# Substitutions in a minibinder against a Bet v I family protein

The starting design is an 89-residue minibinder that lays four strands and nearby loops against its target, a Bet v I/Major latex protein domain-containing protein from Fagales. None of these binders has been made or assayed; all structures and outcomes are computed.

Target: MPVFGRLETEVAAKAPAYKFHEVNSKRIHETAKICPKYFQKIDLKEGEWGGEGSVTCWYFVIDGKAVMSREILEKVDNENQSVTYNVIGGVLKETYQSFKFIVQAIPKDEGSLVRWTLIYEKLNVDVPDPNAMLQFGTDVTAEIDAYLTQEELEKKTIA

Starting binder: NENEIKEWVIVARVKNITDEDFEKFKKVVEKYVKNVTSEEDPRHGVRSYSGEAEVTRKEAKKLAEELEKELKKKFSQYEIKVFLFEDVD

Backbone model:
Amino acid sequence: MPVFGRLETEVAAKAPAYKFHEVNSKRIHETAKICPKYFQKIDLKEGEWGGEGSVTCWYFVIDGKAVMSREILEKVDNENQSVTYNVIGGVLKETYQSFKFIVQAIPKDEGSLVRWTLIYEKLNVDVPDPNAMLQFGTDVTAEIDAYLTQEELEKKTIA
Amino acid sequence: NENEIKEWVIVARVKNITDEDFEKFKKVVEKYVKNVTSEEDPRHGVRSYSGEAEVTRKEAKKLAEELEKELKKKFSQYEIKVFLFEDVD
Repeated sequence: MPVFGRLETEVAAKAPAYKFHEVNSKRIHETAKICPKYFQKIDLKEGEWGGEGSVTCWYFVIDGKAVMSREILEKVDNENQSVTYNVIGGVLKETYQSFKFIVQAIPKDEGSLVRWTLIYEKLNVDVPDPNAMLQFGTDVTAEIDAYLTQEELEKKTIA
Repeated sequence: NENEIKEWVIVARVKNITDEDFEKFKKVVEKYVKNVTSEEDPRHGVRSYSGEAEVTRKEAKKLAEELEKELKKKFSQYEIKVFLFEDVD
């Protein structure tokens, strides 16, 4: 009997939602530059950057450990500014039968909310909920927000 | 399995390195790994090279340790860190 779980968090951000969605969809190849504290390399293995069905490998540091995740970009929902990644290999598959990340950028009057949803099946009841992974999403969002905010300031050279 | 040949990714990061020294840094990295690519974050002065190796786990750890040791010896004025990633199917 699989042990299903779901975790969700929202992170308030200064950058507008569409800029976050760009990073999470068509600017994926820039993530190691945008968020170098956490991501050391991202490789495209199949398809195109930002294309549904594409396969990417993510090389990152979490809890002081260098780990990797192989993911399919399962869905790009531009209307709702949401992306869904399905984990098909890497560290998470050692403890989870299935694992998905849903990242949605939600517009606000000022800035945005970035919602991280983790949907998973544990291999057994002793597997902990992936709270470290959820916190990682929060930390990554803050780094992306800082980058996008600075990038926006640098682009405003003409009134 | 410790004796199984696997794919590994090694990333060597350095802070505030000059362009000239970064090219020398690359030559050291290329001694240890294949298909070397670079990344830069000018906002934080961070630059890196990464590449691949097809070896056992024990060999991969040795490669990463030896690379870091050589980089830190030859480029001792810079802050350097080497990461080792297992490519897990």

Binder Phe85 sits among target Gln40, Tyr59, Phe60, Ala66 and Val67, supported by binder Val9, Val11 and Phe83. The binder's Arg43 reaches a target helix at Tyr147, while its tail residues Asp87 and Asp89 form salt bridges with target Arg70. Each step alters the incumbent, the best design so far, and substitutions always name binder residues.

## Asp41→Glu + Arg43→Pro + Phe85→Ile

Binder Asp41 touches target Pro36, while binder Arg43 meets the helix and Phe85 the patch around target Tyr59. Does replacing them damage the interface?

Yes, predicted binding suffers, and no reliable pose emerges. Isoleucine may fill the ring's space poorly, though the other substitutions could share the blame.

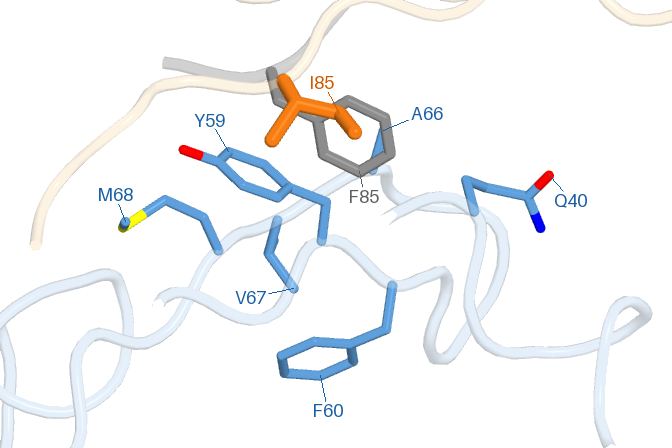
Phe85→Ile is laid onto the earlier pose, with the old side chain gray, the new one orange, and target residues including Gln40, Tyr59 and Phe60 blue. These views use one predicted model apiece and draw its polar contacts as dashes; a bond that most other predictions lack is treated as absent in the text.

## Phe85→Tyr

Binder Phe85 touches five residues on the target's strands. Does adding a hydroxyl make a weaker binder?

No, the prediction is a stronger one, and it becomes the incumbent. Tyrosine keeps the ring's packing and hydrogen-bonds to target Gln40, which probably explains the gain, although binder Asp41 draws away from target Pro36.

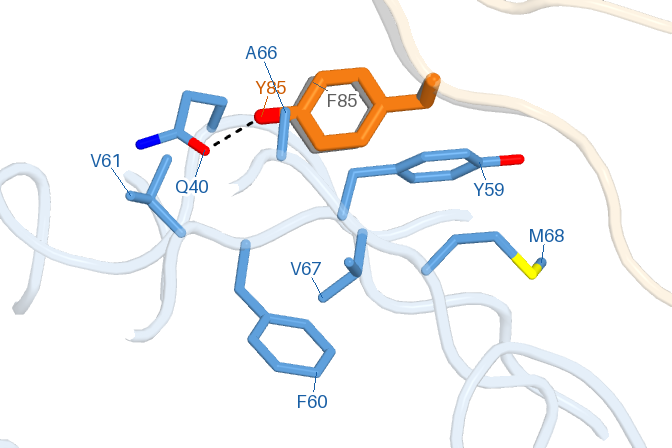
Phe85→Tyr is shown among target Gln40, Tyr59, Phe60, Ala66 and Val67.

## Ser50→Asn + Glu52→Arg + Val88→Glu

Binder Ser50 hydrogen-bonds to target Lys41, Glu52 grazes target Lys45, and Val88 lies against target Gly90 and Glu94. What do these substitutions do to the complex?

They weaken it greatly in the prediction, leaving no dependable pose. Repulsion is plausible, since arginine lands near target lysines and glutamate near target Glu94.

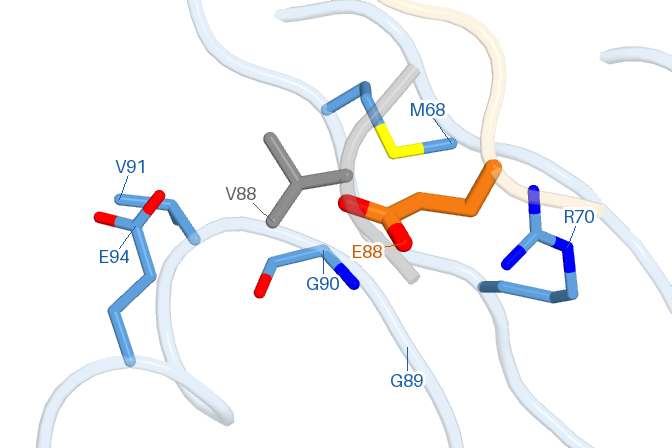
Val88→Glu is overlaid on the earlier pose beside target Arg70, Gly90 and Glu94.

## Glu39→Met + Asp41→Ala + Val88→Leu

Binder Glu39 has no steady partner, Asp41 skims target Lys33 and Pro36, and Val88 shares a backbone hydrogen bond with target Gly90. Does this trio improve binding?

Yes, predicted binding rises sharply, and all three carry forward. Binder Met39 rests on target Ala32, Ala41 on target Lys33 and Pro36, and Leu88 on target Gly90, without the backbone bond. Binder Tyr85 moves its hydrogen bond to the backbone of target Phe60. Shedding two carboxylates may let the second strand settle closer, but no substitution is tested alone.

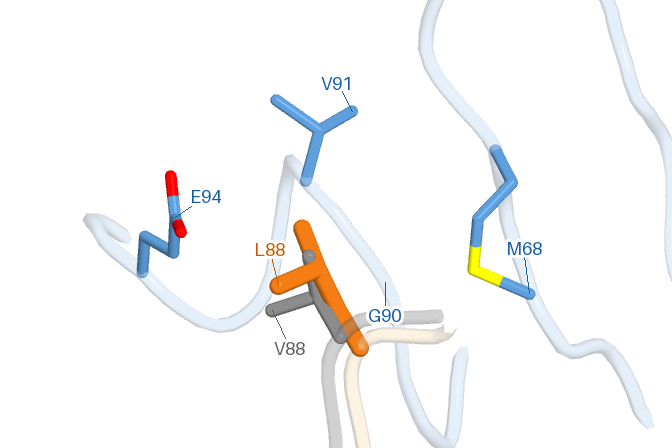
Val88→Leu appears with target Met68, Gly90, Val91 and Glu94.

## Ser48→Met + Leu84→Lys + Glu86→Arg

These binder strand residues only brush target Gln40, Ala66 and Met68, respectively. How does affinity change?

Predicted affinity falls. Binder Met48 gains packing against target Pro36 and Gln40, but hydrogen bonds to target Lys41 and Phe60 disappear. The new positive charges find no salt bridge across the interface, so they probably offer little in return.

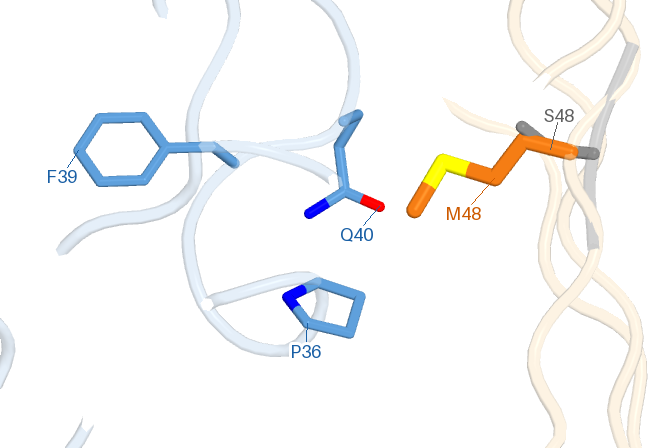
Ser48→Met is drawn beside target Pro36, Phe39 and Gln40.

## Val11→Ile + Arg13→Trp + Phe83→Tyr + Asp87→Pro

Binder Val11 and Phe83 contact target Gln40, Arg13 just reaches it, and Asp87 pairs with target Arg70. Does this set harm the interface?

Yes, binding is expected to suffer. Binder Ile11 and Tyr83 add contacts with target Lys41 and Ala66, but the tryptophan stays peripheral and the proline forfeits the salt bridge. Hydrogen bonds to target Lys41 also vanish, perhaps because the extra bulk shifts the sheet.

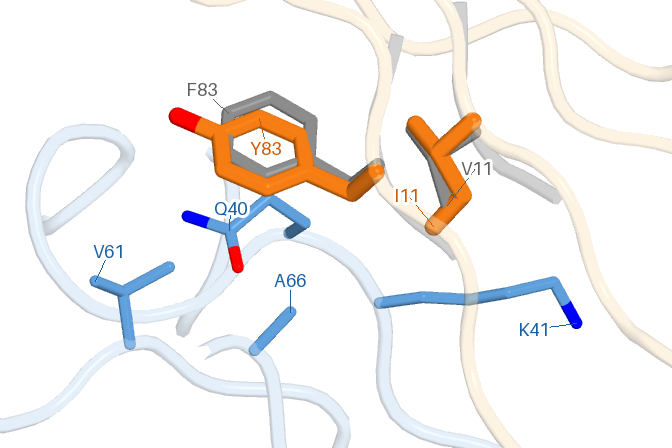
Phe83→Tyr and Val11→Ile are shown with target Gln40, Lys41, Val61 and Ala66.

## Thr37→Gln + His44→Leu + Ser50→Glu + Phe83→Ile

Binder Thr37 and Ser50 hydrogen-bond to target Lys41, His44 touches target Pro36 and Tyr147, and Phe83 covers target Gln40 and Val61. Is the variant a weaker binder?

Yes, it is predicted to be far weaker, with no trustworthy pose. Removing two rings may loosen separate parts of the interface at once.

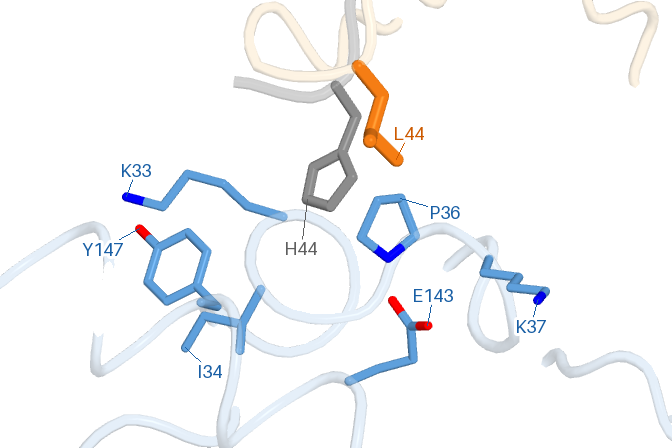
His44→Leu appears near target Ile34, Pro36 and Tyr147.

## Thr37→Glu

Binder Thr37 hydrogen-bonds to target Lys41 from the second strand. What does an acid here do to the strength of the complex?

Nothing notable is predicted, so threonine stays. Glutamate forms a salt bridge with target Lys41 but also approaches target Asp43, and attraction and repulsion may cancel.

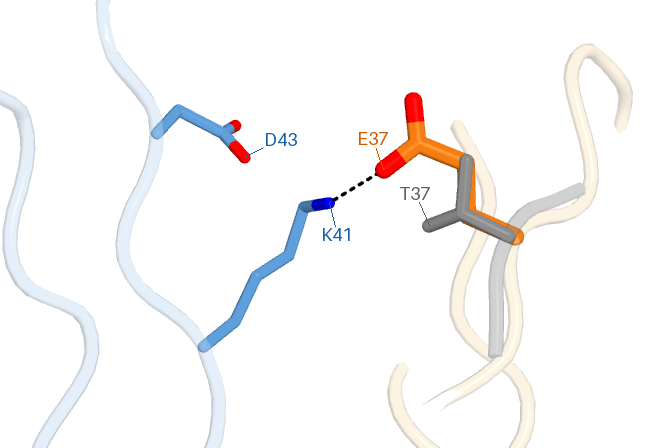
Thr37→Glu is drawn with target Lys41 and Asp43.

## Ala41→Ser + Arg43→Lys + Ser50→Asp + Tyr85→Phe

Binder Ala41 touches target Lys33 and Pro36, Arg43 pairs with target Glu154, and Ser50 and Tyr85 hydrogen-bond to target Lys41 and Phe60, respectively. Does the variant bind better?

No, modelled binding stays about the same, and the incumbent remains. Binder Ser41 bonds to the backbone of target Lys33, Lys43 keeps the salt bridge, and Asp50 pairs with target Lys41. Phenylalanine preserves the ring's packing, so the polar gains and losses may simply balance.

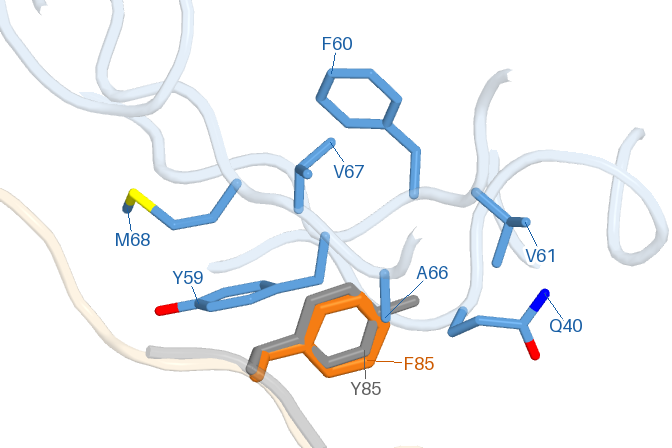
Tyr85→Phe is shown among target Gln40, Tyr59, Phe60 and Val67.

## Arg43→Met + Tyr85→Phe + Asp87→Val + Asp89→Asn

Binder Arg43 bridges to target Glu154, both aspartates bridge to target Arg70, and binder Tyr85 bonds to target Phe60. What happens to affinity?

Predicted affinity rises, making this the incumbent. Binder Met43 lies along target Tyr147, Gln150 and Glu151, and the phenylalanine keeps its place. Binder Val87 meets target Tyr59, while the backbones of binder Leu88 and Asn89 bond to target Arg70 and Gly90, respectively. Together these contacts may outweigh the lost salt bridges, which often contribute little when exposed to water.

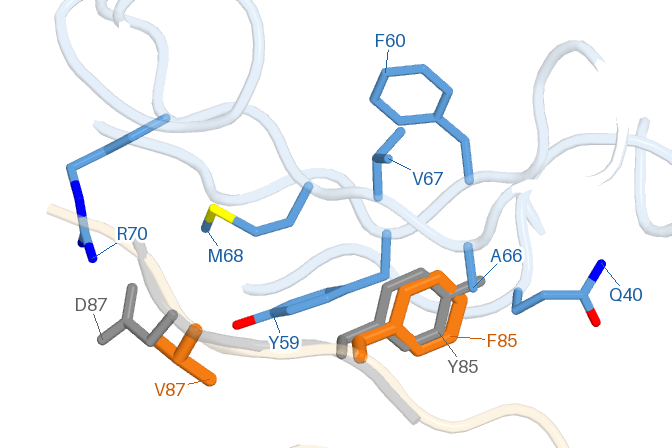
Tyr85→Phe and Asp87→Val appear with target Tyr59, Phe60, Met68 and Arg70.

## Glu4→Lys + Arg13→Gln + Met43→Arg + Asn89→Asp

Binder Glu4 has no lasting contact, Arg13 bonds to target Pro36, Met43 lines the helix, and Asn89 bonds to target Gly90. Do these substitutions damage the interface?

No, binding is expected to hold, and the incumbent stands. Binder Arg43 regains target Glu154, perhaps offsetting the bond lost at position 13. The lysine remains unengaged, and the aspartate keeps the tail's backbone bond.

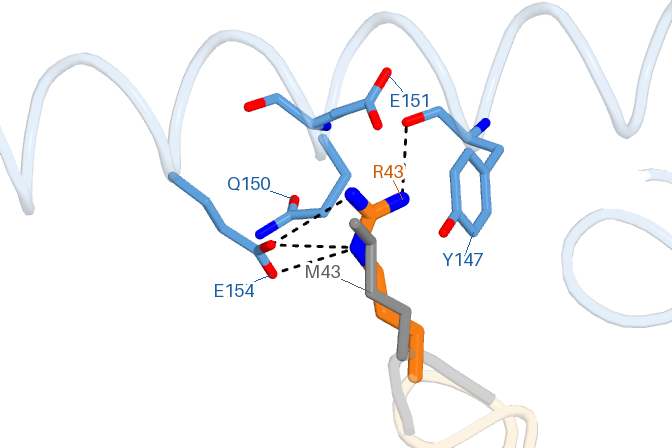
Met43→Arg is drawn beside target Tyr147, Gln150, Glu151 and Glu154.

## Met39→Ile + Glu40→Trp + Met43→Ile

Binder Met39 touches target Ala32, Glu40 grazes target Lys33, and Met43 rests on the helix around target Tyr147. Do these replacements make a weaker binder?

Yes, the computed binding is weaker. The isoleucines add contacts with target Lys33 and Glu154, while the tryptophan hardly engages. The contacts do not explain the decline.

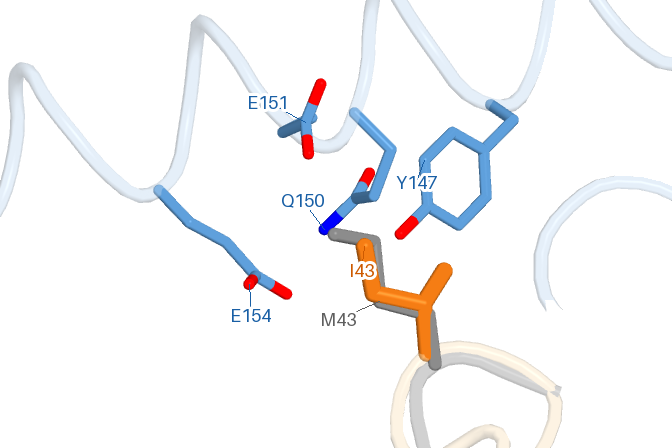
Met43→Ile is shown with target Tyr147, Gln150, Glu151 and Glu154.

## Glu40→Gln + Phe83→Pro + Leu88→Val

Binder Glu40 skims target Lys33, Phe83 covers target Gln40 and Val61, and binder Leu88 meets target Arg70 and Gly90. How does the complex fare?

It weakens in the prediction. Proline gives up most of the ring's packing and may distort the fourth strand. Binder Val88 takes over the backbone bond to target Gly90 from binder Asn89, and the glutamine changes little.

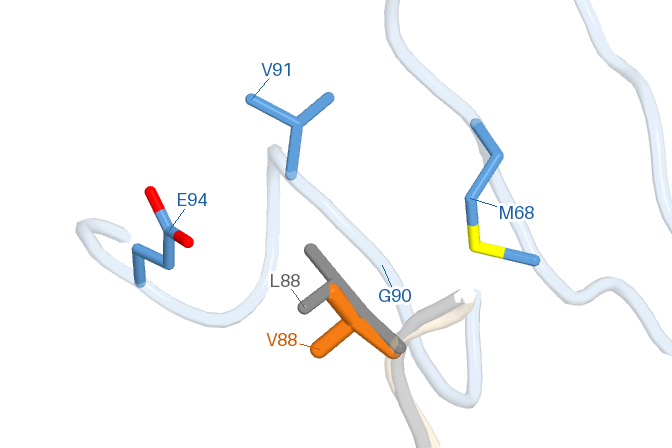
Leu88→Val appears beside target Met68, Gly90 and Glu94.

## Glu4→Lys + Val11→Leu + Glu86→Gln

Binder Val11 leans on target Gln40, Glu86 brushes target Met68, and Glu4 lacks a steady partner. Does binding improve?

No, predicted binding is about level, and nothing carries forward. Leucine keeps valine's contact, and the other two positions are probably too peripheral to matter much here.

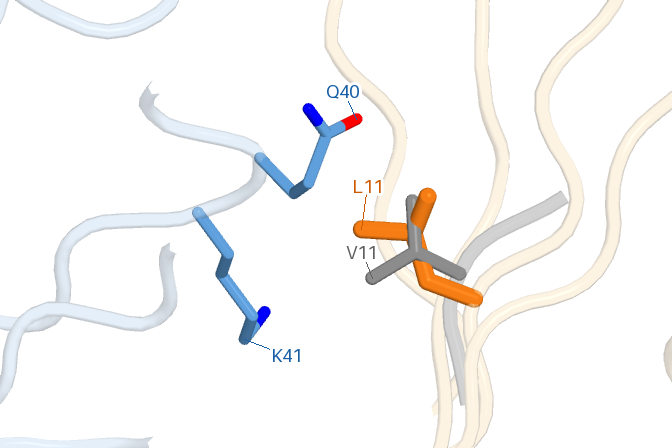
Val11→Leu is drawn with target Gln40 and Lys41.

## Val11→Leu + His44→Tyr + Leu88→Ile

Binder Val11 touches target Gln40, His44 bonds to the backbone of target Ile34, and Leu88 sits on target Gly90. How does affinity respond?

Predicted affinity holds steady, so the incumbent is kept. All three contacts survive, and tyrosine also lies against target Pro36 and Tyr147. This suggests that another hydrogen-bonding ring can stand in for histidine.

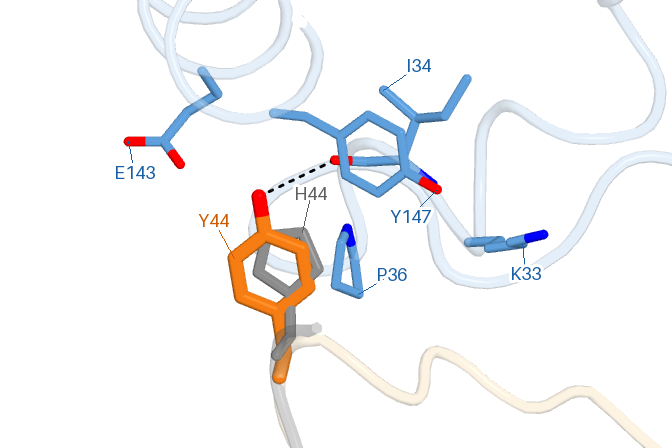
His44→Tyr is shown among target Ile34, Pro36 and Tyr147.

## His44→Leu + Ser50→Thr + Phe85→Gly + Asn89→Asp

These binder residues contact target Ile34, Lys41, Tyr59 and Gly90, respectively. Does changing them hurt the interface?

Yes, predicted binding suffers badly, and the pose becomes uncertain. Glycine probably leaves the central patch uncovered, while leucine cannot supply histidine's side-chain hydrogen bond.

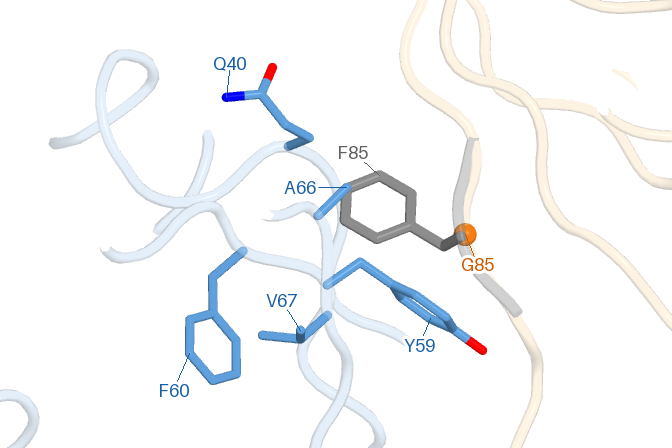
Phe85→Gly is placed on the earlier pose near target Gln40, Tyr59 and Phe60.

## Ala41→Asp + His44→Phe + Phe85→Gln + Leu88→Met

Binder Ala41 and His44 both touch target Pro36, Phe85 fills the central patch, and Leu88 meets target Gly90. Is this a weaker binder?

Yes, the prediction is much weaker, with no convincing pose. Plausible causes include a polar side chain replacing the central ring, an acid returning to position 41, and the loss of histidine's hydrogen bond.

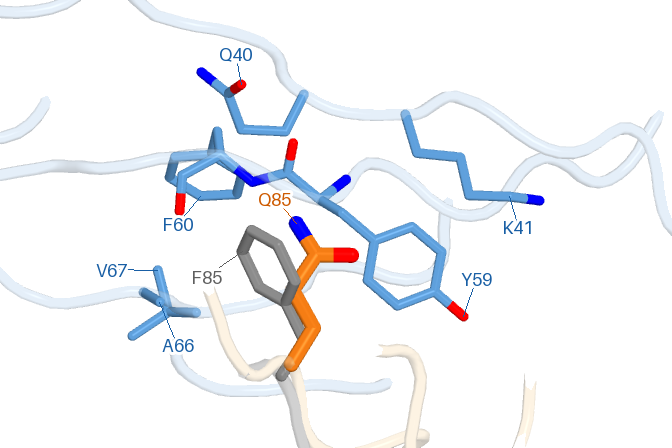
Phe85→Gln is overlaid on the earlier pose among target Gln40, Tyr59 and Ala66.

## Arg13→Gln + Met39→Leu + Val46→Ile + Asn89→Asp

Binder Arg13 and Val46 contact target Pro36, Met39 touches target Ala32, and Asn89 bonds to target Gly90. What does this set do to the complex?

Its predicted strength changes little, and the incumbent stays. Leucine and isoleucine keep the nonpolar contacts, and the tail's backbone bond persists. Glutamine loses arginine's hydrogen bond, possibly offset by one from binder His44 to target Glu143.

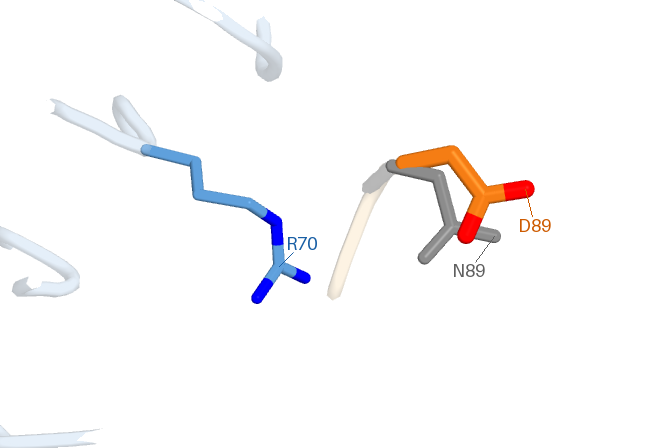
Asn89→Asp is drawn beside target Arg70.

## Glu39→Met + Asp41→Ala + Arg43→Met + Asp87→Val + Val88→Leu + Asp89→Asn

Which design is best overall? The one carrying these six substitutions, which is predicted to bind far better than the start and has a confidently modelled interface.

Final binder: NENEIKEWVIVARVKNITDEDFEKFKKVVEKYVKNVTSMEAPMHGVRSYSGEAEVTRKEAKKLAEELEKELKKKFSQYEIKVFLFEVLN

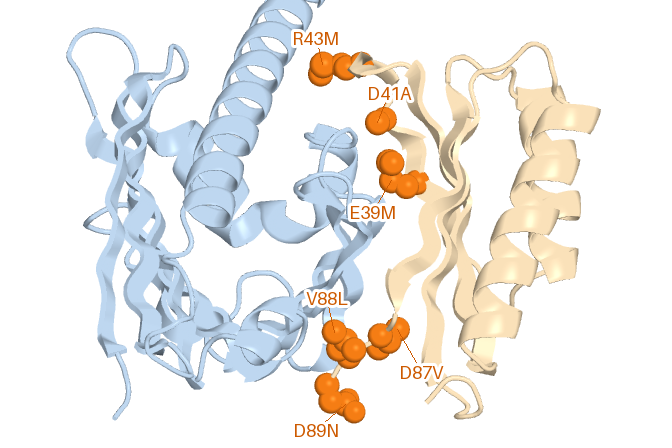
The final complex shows the target in pale blue, the binder in pale orange, and side chains that differ from the start as orange spheres.

## What does this target want from a binder?

The predictions favor an aromatic ring at binder position 85, either phenylalanine or tyrosine, against the target strands around Tyr59. They also favor binder Phe83 beside it and a hydrogen-bonding ring, histidine or tyrosine, at 44.

Around these anchors, the preferred binder side chains are mostly nonpolar: methionine or leucine at 39, a small residue such as alanine at 41, valine at 87, and leucine or isoleucine at 88. Position 43 accepts a long methionine or arginine, and 89 bonds through its backbone as either asparagine or aspartate.

Most of this evidence comes from grouped substitutions, so individual preferences are tentative. With that caution, the predictions argue against removing the rings at 44, 83 or 85, putting proline at the interface, or placing a charge beside a like charge on the target.